# Tuning a minibinder against alkylmercury lyase

Target, alkylmercury lyase from Granulosicoccus sp. (possibly a single domain): MLIQLLVFEGCPMAEPARENLKEALTTCGIDTFEEIDILDSKSPEELRGWGSPTILVNGQDISGHKKGGGVSCRIYNMPGGVPDVQSIVNSLRNNAQ

Starting design, a 71-residue minibinder: GGYRFDVEFAEKSMVKKIYDRKGQLDVRDVAKNPVVVIDLENNMMWVESDEPFTAEMRARIIDRLKKILNQ

Co-folded model of the target and the binder:
């Protein structure tokens, strides 16, 4: 299972999303994920269409959103404006091998 | 000019709230000579500035957007 956190430096939503992702991973017994800076010139070009923060599980956004908007800051429809821990846990469990 | 800070909203209802309440969104104390554009079709908005956006500027804009969304 491939888990990617897509962020850019200076996005105010990145740290809260990272914290929630780490908590969800711990809950699911998963100890690794890939963090990608979408402004880094070495990052894959195909990821440039995602905003910050985005959590991909096996290449799919956990909220079902499609790529768009270029490099943007995403505000989610949840308290705090980021994916909550339970939503992440649900996605991880639905994608378990 | 030509610096942009783009914000994407998860749902159309969120960007519509921002649009309906755009009179409450004043960023003249945050960005230099700002222009605010709200794109309802793509669930996005952006702020243009004559200077690059710092992390502090982005945080202040996001905080104001969150306050409007919580009304």
């Amino acid at each position: 299972m491939l888990i990617q956190l897509l962020v850019f430096e200076g996005c105010p939503m990145a740290e809260p999303a990272r914290e929630n992702l780490k908590e969800a991973l711990t809950t699911c017994g998963i100890d690794t994920f890939e963090e990608i800076d979408i402004l880094d010139s070495k990052s894959p070009e195909e990821l440039r269409g995602w905003g910050s923060p985005t959590i991909l599980v096996n290449g799919q956004d956990i909220s079902g959103h499609k790529k768009g908007g270029g490099v943007s800051c995403r505000i989610y429809n949840m308290p705090g404006g980021v994916p909550d821990v339970q939503s992440i846990v649900n996605s991880l469990r639905n994608n378990a091998q | 000019g030509g610096y942009r800070f783009d914000v994407e909203f998860a749902e159309k209802s969120m960007v519509k709230k921002i649009y309906d309440r755009k009179g409450q969104l004043d960023v003249r104390d945050v960005a230099k000579n700002p222009v605010v554009v709200i794109d309802l079709e793509n669930n996005m908005m952006w702020v243009e500035s004559d200077e690059p956006f710092t992390a502090e500027m982005r945080a202040r804009i996001i905080d104001r957007l969150k306050k409007i969304l919580n009304q």

The site centred on a target strand containing C73, R74 and I75. The binder's first strand paired with it through backbone hydrogen bonds, and the following loop and helix reached target Y76 and N77. The binder's second helix lay against target F8, G10, P12, M13, C73, I75 and G80.

All structures and binding effects described here were computed, not measured. Each trial modified the running best, initially the starting design.

## Trial 1

The changes were K to H at position 12, in the first helix, and V to N at position 37, in the second strand. Neither original residue touched the target steadily. Computed against the running best, the pair was positive for binding, and both changes were carried forward. The new residues made no steady contact either, so the interface did not explain the gain.

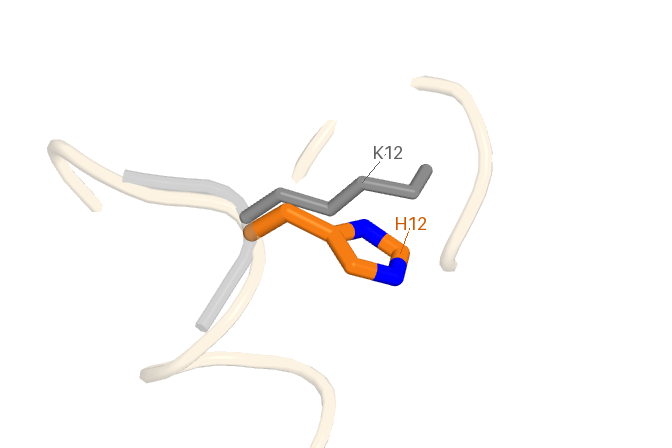
Binder K to H at position 12, with no target residue close enough to draw; close-ups show old side chains in gray, new ones in orange and target residues in blue. Dashes in these pictures mark polar contacts in a single prediction; the text follows the consensus of the predictions, so the two can differ.

## Trial 2

V to A at position 7 came with R to W at position 58. V7, in the first strand, had packed against target I75, and R58, in the second helix, against target F8. This yielded a binder predicted to grip far less firmly than the running best. A7 only grazed target C73 and I75. W58 spread over target F8, G10, C11 and P12, while binder I62 and L65 left target I75. Either the smaller alanine or the bulky tryptophan may have loosened the packing there.

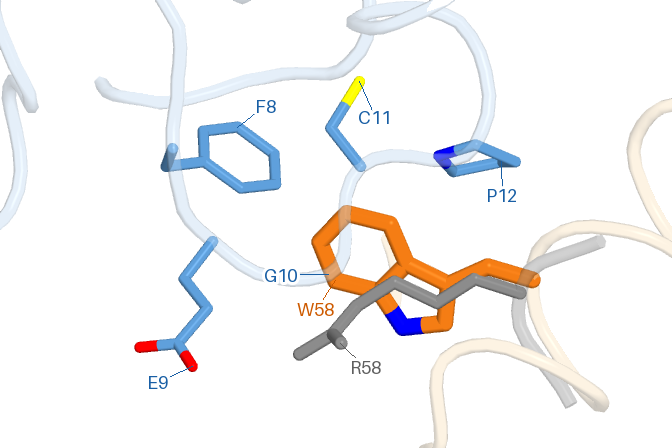
Binder R to W at position 58, with target F8, G10, C11 and P12.

## Trial 3

The changes were D to Y at position 6 and M to Q at position 14. D6 had touched target S72 and paired its backbone with C73; M14, in the first helix, had covered target I75, Y76 and N77. Predicted recognition was intact, and the running best stayed. Y6 kept the same contacts. Q14 lost target I75 but hydrogen-bonded to the Y76 backbone, perhaps a fair exchange.

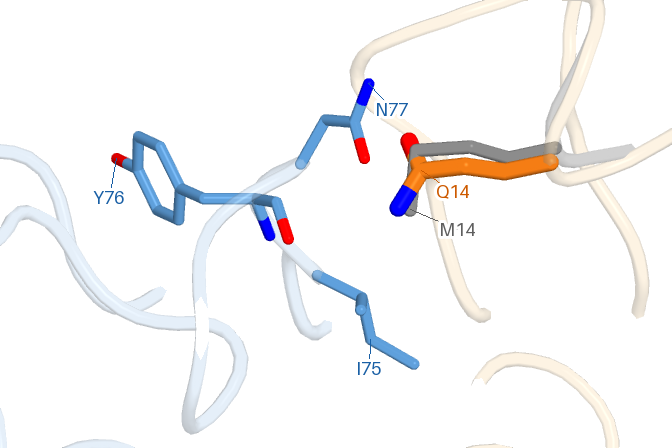
Binder M to Q at position 14, with target I75, Y76 and N77.

## Trial 4

E to N at position 11 accompanied M to E at position 14. E11, in the loop, had hydrogen-bonded to and rested against target N77, while M14 had covered target I75 through N77. The computed outcome was strongly negative for binding. No reliable pose emerged, leaving the new contacts unknown. Shortening one side chain and charging the other may have undermined the hold around target N77.

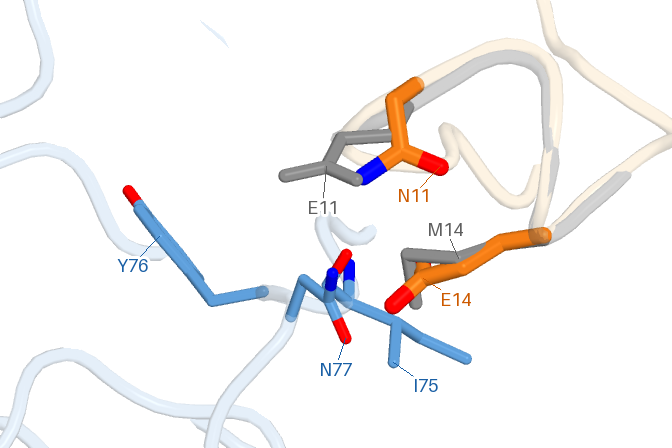
Binder E to N at position 11 and M to E at position 14, laid onto the earlier pose beside target I75, Y76 and N77.

## Trial 5

The second helix received A to V at position 59 and L to F at position 65. A59 had grazed target P12, and L65 had packed against target I75. The resulting binder was predicted to grip about as firmly as the running best, which was retained. V59 settled against target P12, whereas F65 only brushed I75, so gain and loss may have cancelled.

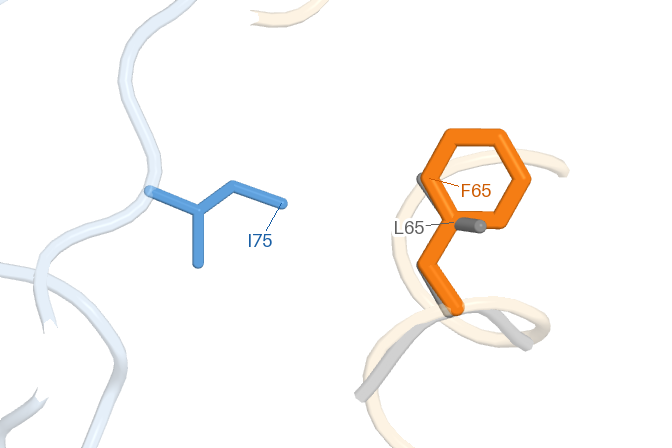
Binder L to F at position 65, with target I75.

## Trial 6

The changes were E to F at position 11 and L to I at position 69. E11 had bonded to target N77; L69, late in the second helix, had scarcely reached target I75. Predicted recognition was far poorer, and the complex could not be placed with confidence. Phenylalanine cannot supply glutamate's side-chain hydrogen bond, a plausible cause, though not an isolated one.

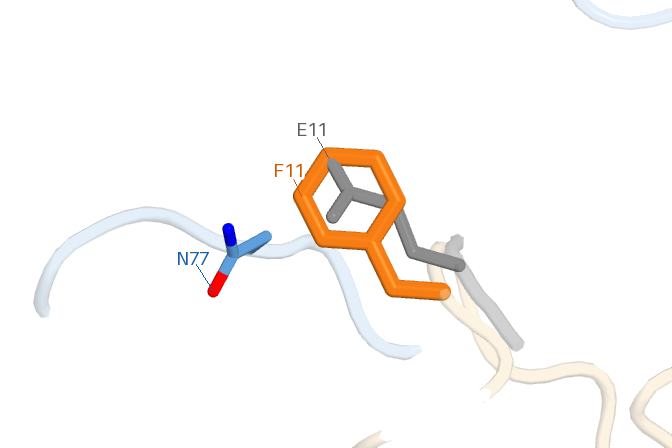
Binder E to F at position 11, with target N77.

## Trial 7

E to D at position 11 was paired with M to K at position 14, replacing the residues that held target N77 and, through M14, I75 and Y76. Computed against the running best, this was strongly negative for binding. Both new residues hydrogen-bonded to target N77, but D11 no longer packed against it, K14 left I75 and Y76, and binder I62 also left I75. Hydrogen bonds apparently could not make up for that much lost packing.

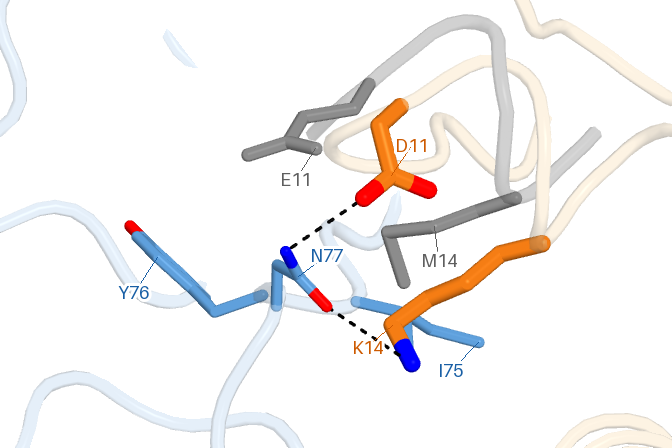
Binder E to D at position 11 and M to K at position 14, with target I75, Y76 and N77.

## Trial 8

The end of the second helix received K to L at position 66 and N to S at position 70. K66 had touched target M13 and hydrogen-bonded to the G80 backbone; N70 had no steady partner. This yielded a binder predicted to grip more firmly, and it became the running best. L66 packed against target G80, binder I62 picked up target M13, and S70 stayed clear. Leucine may suit this largely nonpolar patch better than charged lysine, although the serine could have contributed.

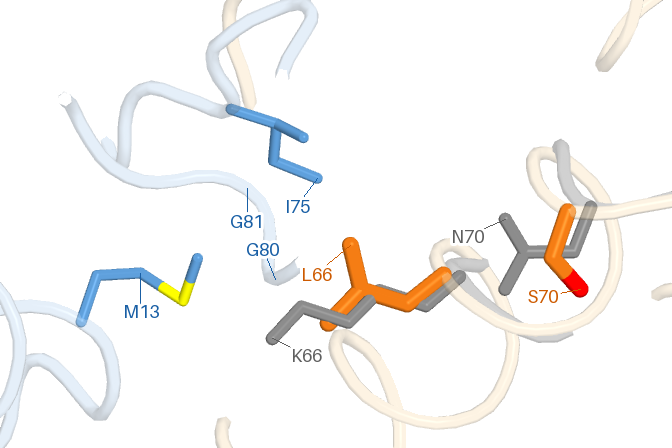
Binder K to L at position 66 and N to S at position 70, with target M13, I75, G80 and G81.

## Trial 9

The changes were E to F at position 8 and L to M at position 66. E8 had hydrogen-bonded to target H65 and S72 and paired its backbone with C73 and I75; L66 had rested on target G80. Predicted recognition was much poorer. F8 of the binder kept the pairing but traded the side-chain bonds for packing on target H65, G68 and S72, while M66 touched target I75, G80 and G81. An aromatic ring may fit poorly beside the polar histidine and serine.

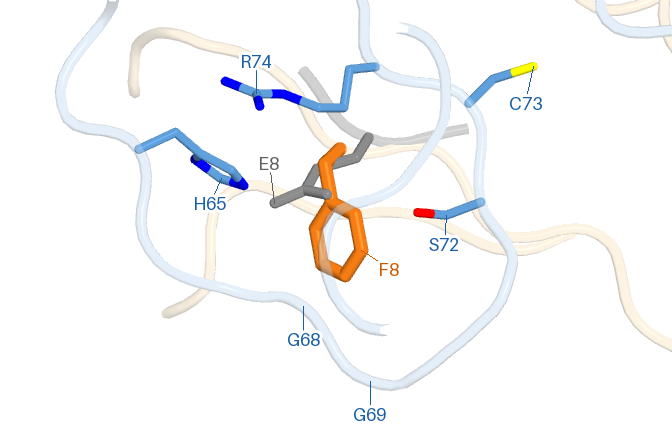
Binder E to F at position 8, with target residues including H65, G68 and S72.

## Trial 10

Y to K at position 19, in the first helix, came with E to S at position 56, in the second. Neither old residue had a steady target contact. The computed outcome was positive for binding, and both changes joined the running best. The replacements also stayed off the target, so contacts offered no explanation; an effect on the binder's fold or overall charge was possible.

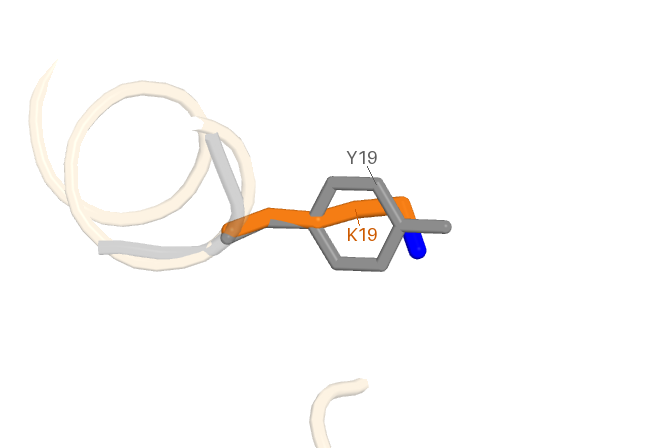
Binder Y to K at position 19, with no target residue near enough to draw.

## Trial 11

The changes were F to Y at position 9 and L to Y at position 69. F9, in the first strand, had packed against target I75, which L69 only grazed. The resulting binder was predicted to grip far less firmly than the running best. Y9 kept target I75 and Y69 brushed N77, but binder I62 and L65 left I75, and R58 left target P12. Despite fresh contacts elsewhere, the larger, more polar residues may have unseated the second helix.

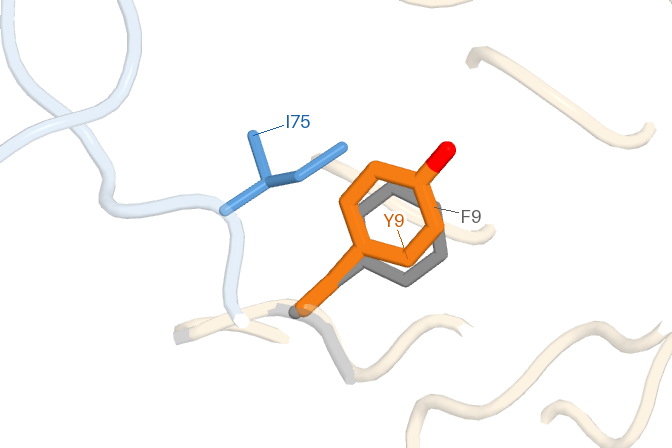
Binder F to Y at position 9, with target I75.

## Trial 12

F to Y at position 9 was combined with A to Y at position 10. F9 had touched target I75; A10, in the loop, had bonded to the I75 backbone and touched Y76. Predicted recognition was far poorer. Both tyrosines kept those contacts, and Y10 added target S63 and H65. However, binder R58, I62 and L66 lost target P12, I75 and G80, respectively, suggesting that the added bulk shifted the helix.

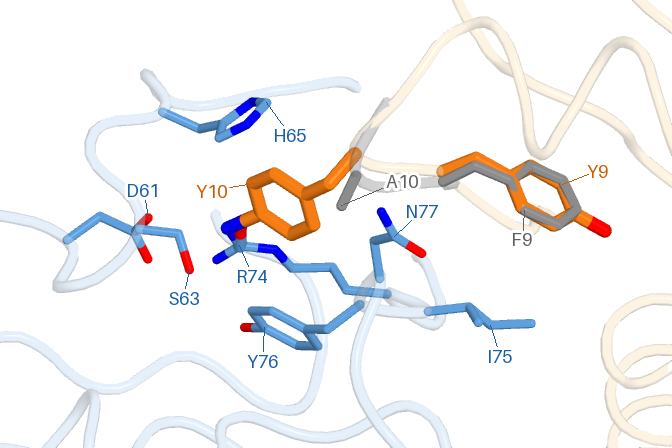
Binder F to Y at position 9 and A to Y at position 10, with target residues including S63, H65, I75 and Y76.

## Trial 13

The changes were E to N at position 8 and I to L at position 62. E8's side chain had engaged target H65 and S72; I62, in the second helix, had packed against target P12, M13, C73 and I75. Computed against the running best, the pair was strongly negative for binding. L62 kept all those partners, but N8 retained only the backbone pairing. Asparagine was probably too short to reach target H65.

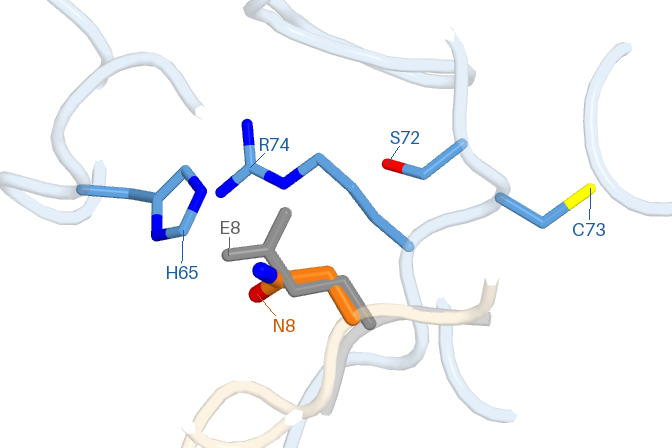
Binder E to N at position 8, with target H65, S72, C73 and R74.

## Trial 14

D to L at position 6 accompanied A to Q at position 55. D6 had met target S72 and C73, and A55, in the second helix, had sat against target G10. This yielded a binder predicted to grip less firmly. L6 kept its predecessor's contacts, while Q55 only skimmed target G10 and P12. Binder E8 gained a salt bridge to target R74, but binder R58 and I62 lost target F8 and P12, respectively. Glutamine may have been too large to nestle against the glycine.

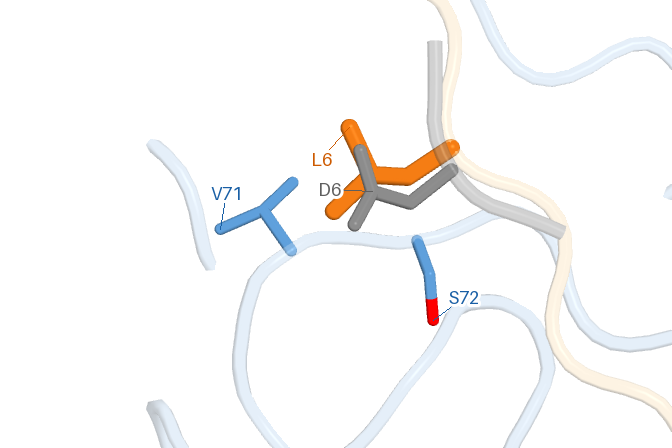
Binder D to L at position 6, with target V71 and S72.

## Trial 15

The changes were E to Q at position 8, which had engaged target H65 and S72, and I to L at position 62, which had covered target P12, M13, C73 and I75. Predicted recognition was intact, and the running best stayed. L62 kept its partners, and Q8 lost the side-chain hydrogen bonds but still packed against target H65. Only position 8 differed from trial 13, so glutamine clearly outperformed asparagine in the predictions. Reach seemed to matter more than charge.

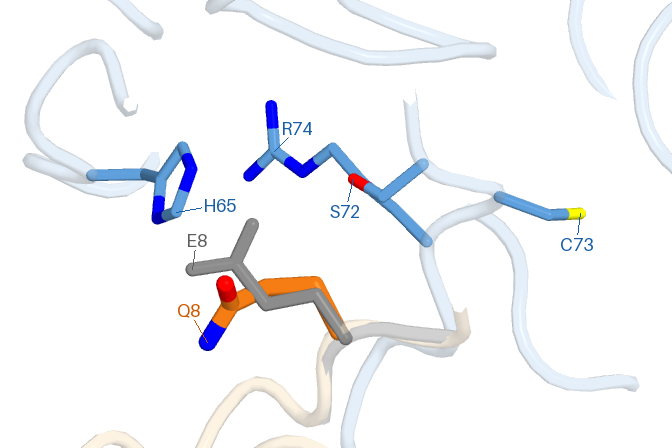
Binder E to Q at position 8, with target H65, S72, C73 and R74.

## Trial 16

E to M at position 8 came with M to W at position 14. E8 had bonded to target H65 and S72, and M14 had covered target I75 through N77. The computed outcome was strongly negative for binding, with no dependable pose. Lost polarity at position 8 or excess bulk at position 14 could have been responsible.

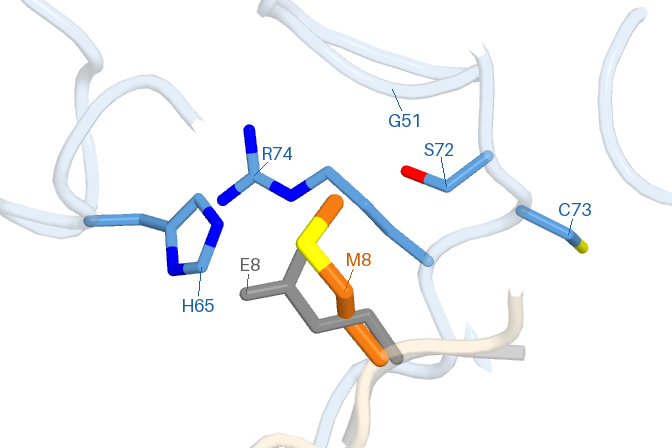
Binder E to M at position 8, with target residues including H65, S72 and R74.

## Trial 17

The changes were F to Y at position 9 and L to I at position 69. F9 had packed against target I75, and L69 had grazed it. The resulting binder was predicted to grip less firmly than the running best, although its contacts were unchanged and did not explain the loss. Every variant containing Y9 had fared worse, hinting that its hydroxyl was unwelcome beside the nonpolar isoleucine, but it was never tested alone.

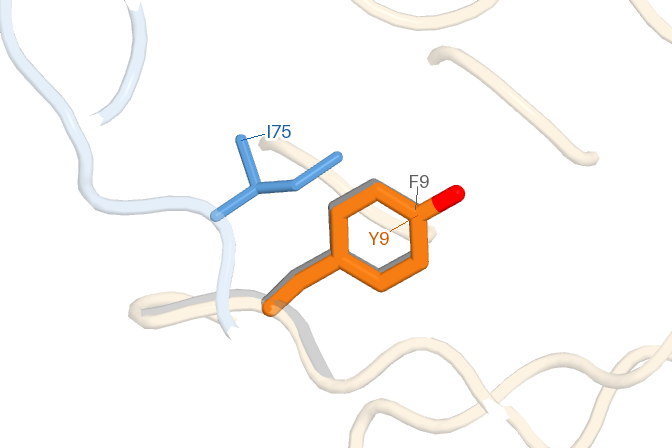
Binder F to Y at position 9, with target I75.

## Trial 18

D to F at position 6 was paired with R to M at position 58. D6 had met target S72 and C73, and R58 had lain against target F8 and P12. Predicted recognition was poorer. F6 kept the old contacts and M58 added target G10, while binder E8 stopped packing against target H65. Since a similar ring at position 6 was tolerated in trial 3, losing arginine was the likelier cause, though the contacts did not show why.

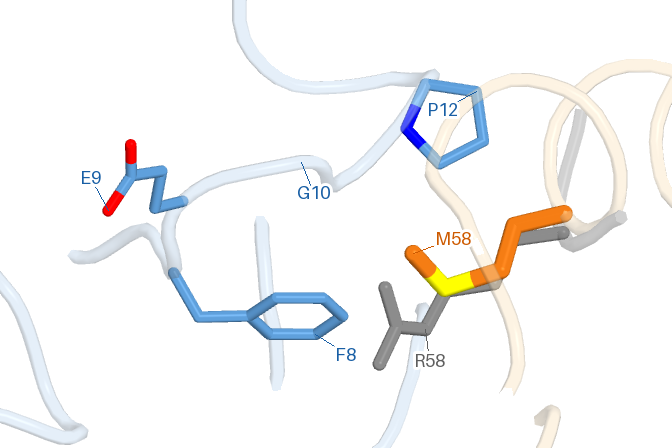
Binder R to M at position 58, with target F8, E9, G10 and P12.

## The final design and what the target wants

The overall best was the design from trial 10: GGYRFDVEFAEHSMVKKIKDRKGQLDVRDVAKNPVVNIDLENNMMWVESDEPFTASMRARIIDRLLKILSQ

It carried the changes from trials 1, 8 and 10, had a confidently modelled interface, and was predicted to bind far better than the start. Of its new residues, only L66 touched the target steadily.

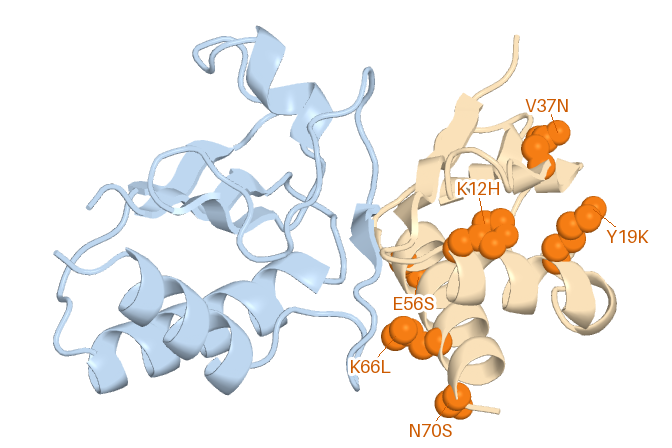
The final complex, with the target in pale blue, the binder in pale orange and side chains differing from the start as orange spheres.

The predictions favored a binder whose positions 6, 8 and 10 paired through the backbone with target C73 and I75, surrounded by nonpolar side chains. Binder F5 covered target C73, while V7, F9, M14, I62 and L65 gathered around target I75. Leucine was tolerated at position 62 and appeared to suit position 66, against target G80.

Around that core, they favored a long polar side chain, glutamate or glutamine, at position 8 beside target H65, and glutamate at position 11 for target N77. Position 14 took methionine or glutamine. Small alanines at positions 10 and 55 were best kept, as was R58 against target F8 and P12.

The predictions argued against shortened or hydrophobic replacements at positions 8 and 11, charge or great bulk at 14, alanine at 7, and tyrosine at 9 or 10. Because changes came in pairs, most of these preferences remained inferences. Extra contacts often failed to help when the packing around target I75 loosened.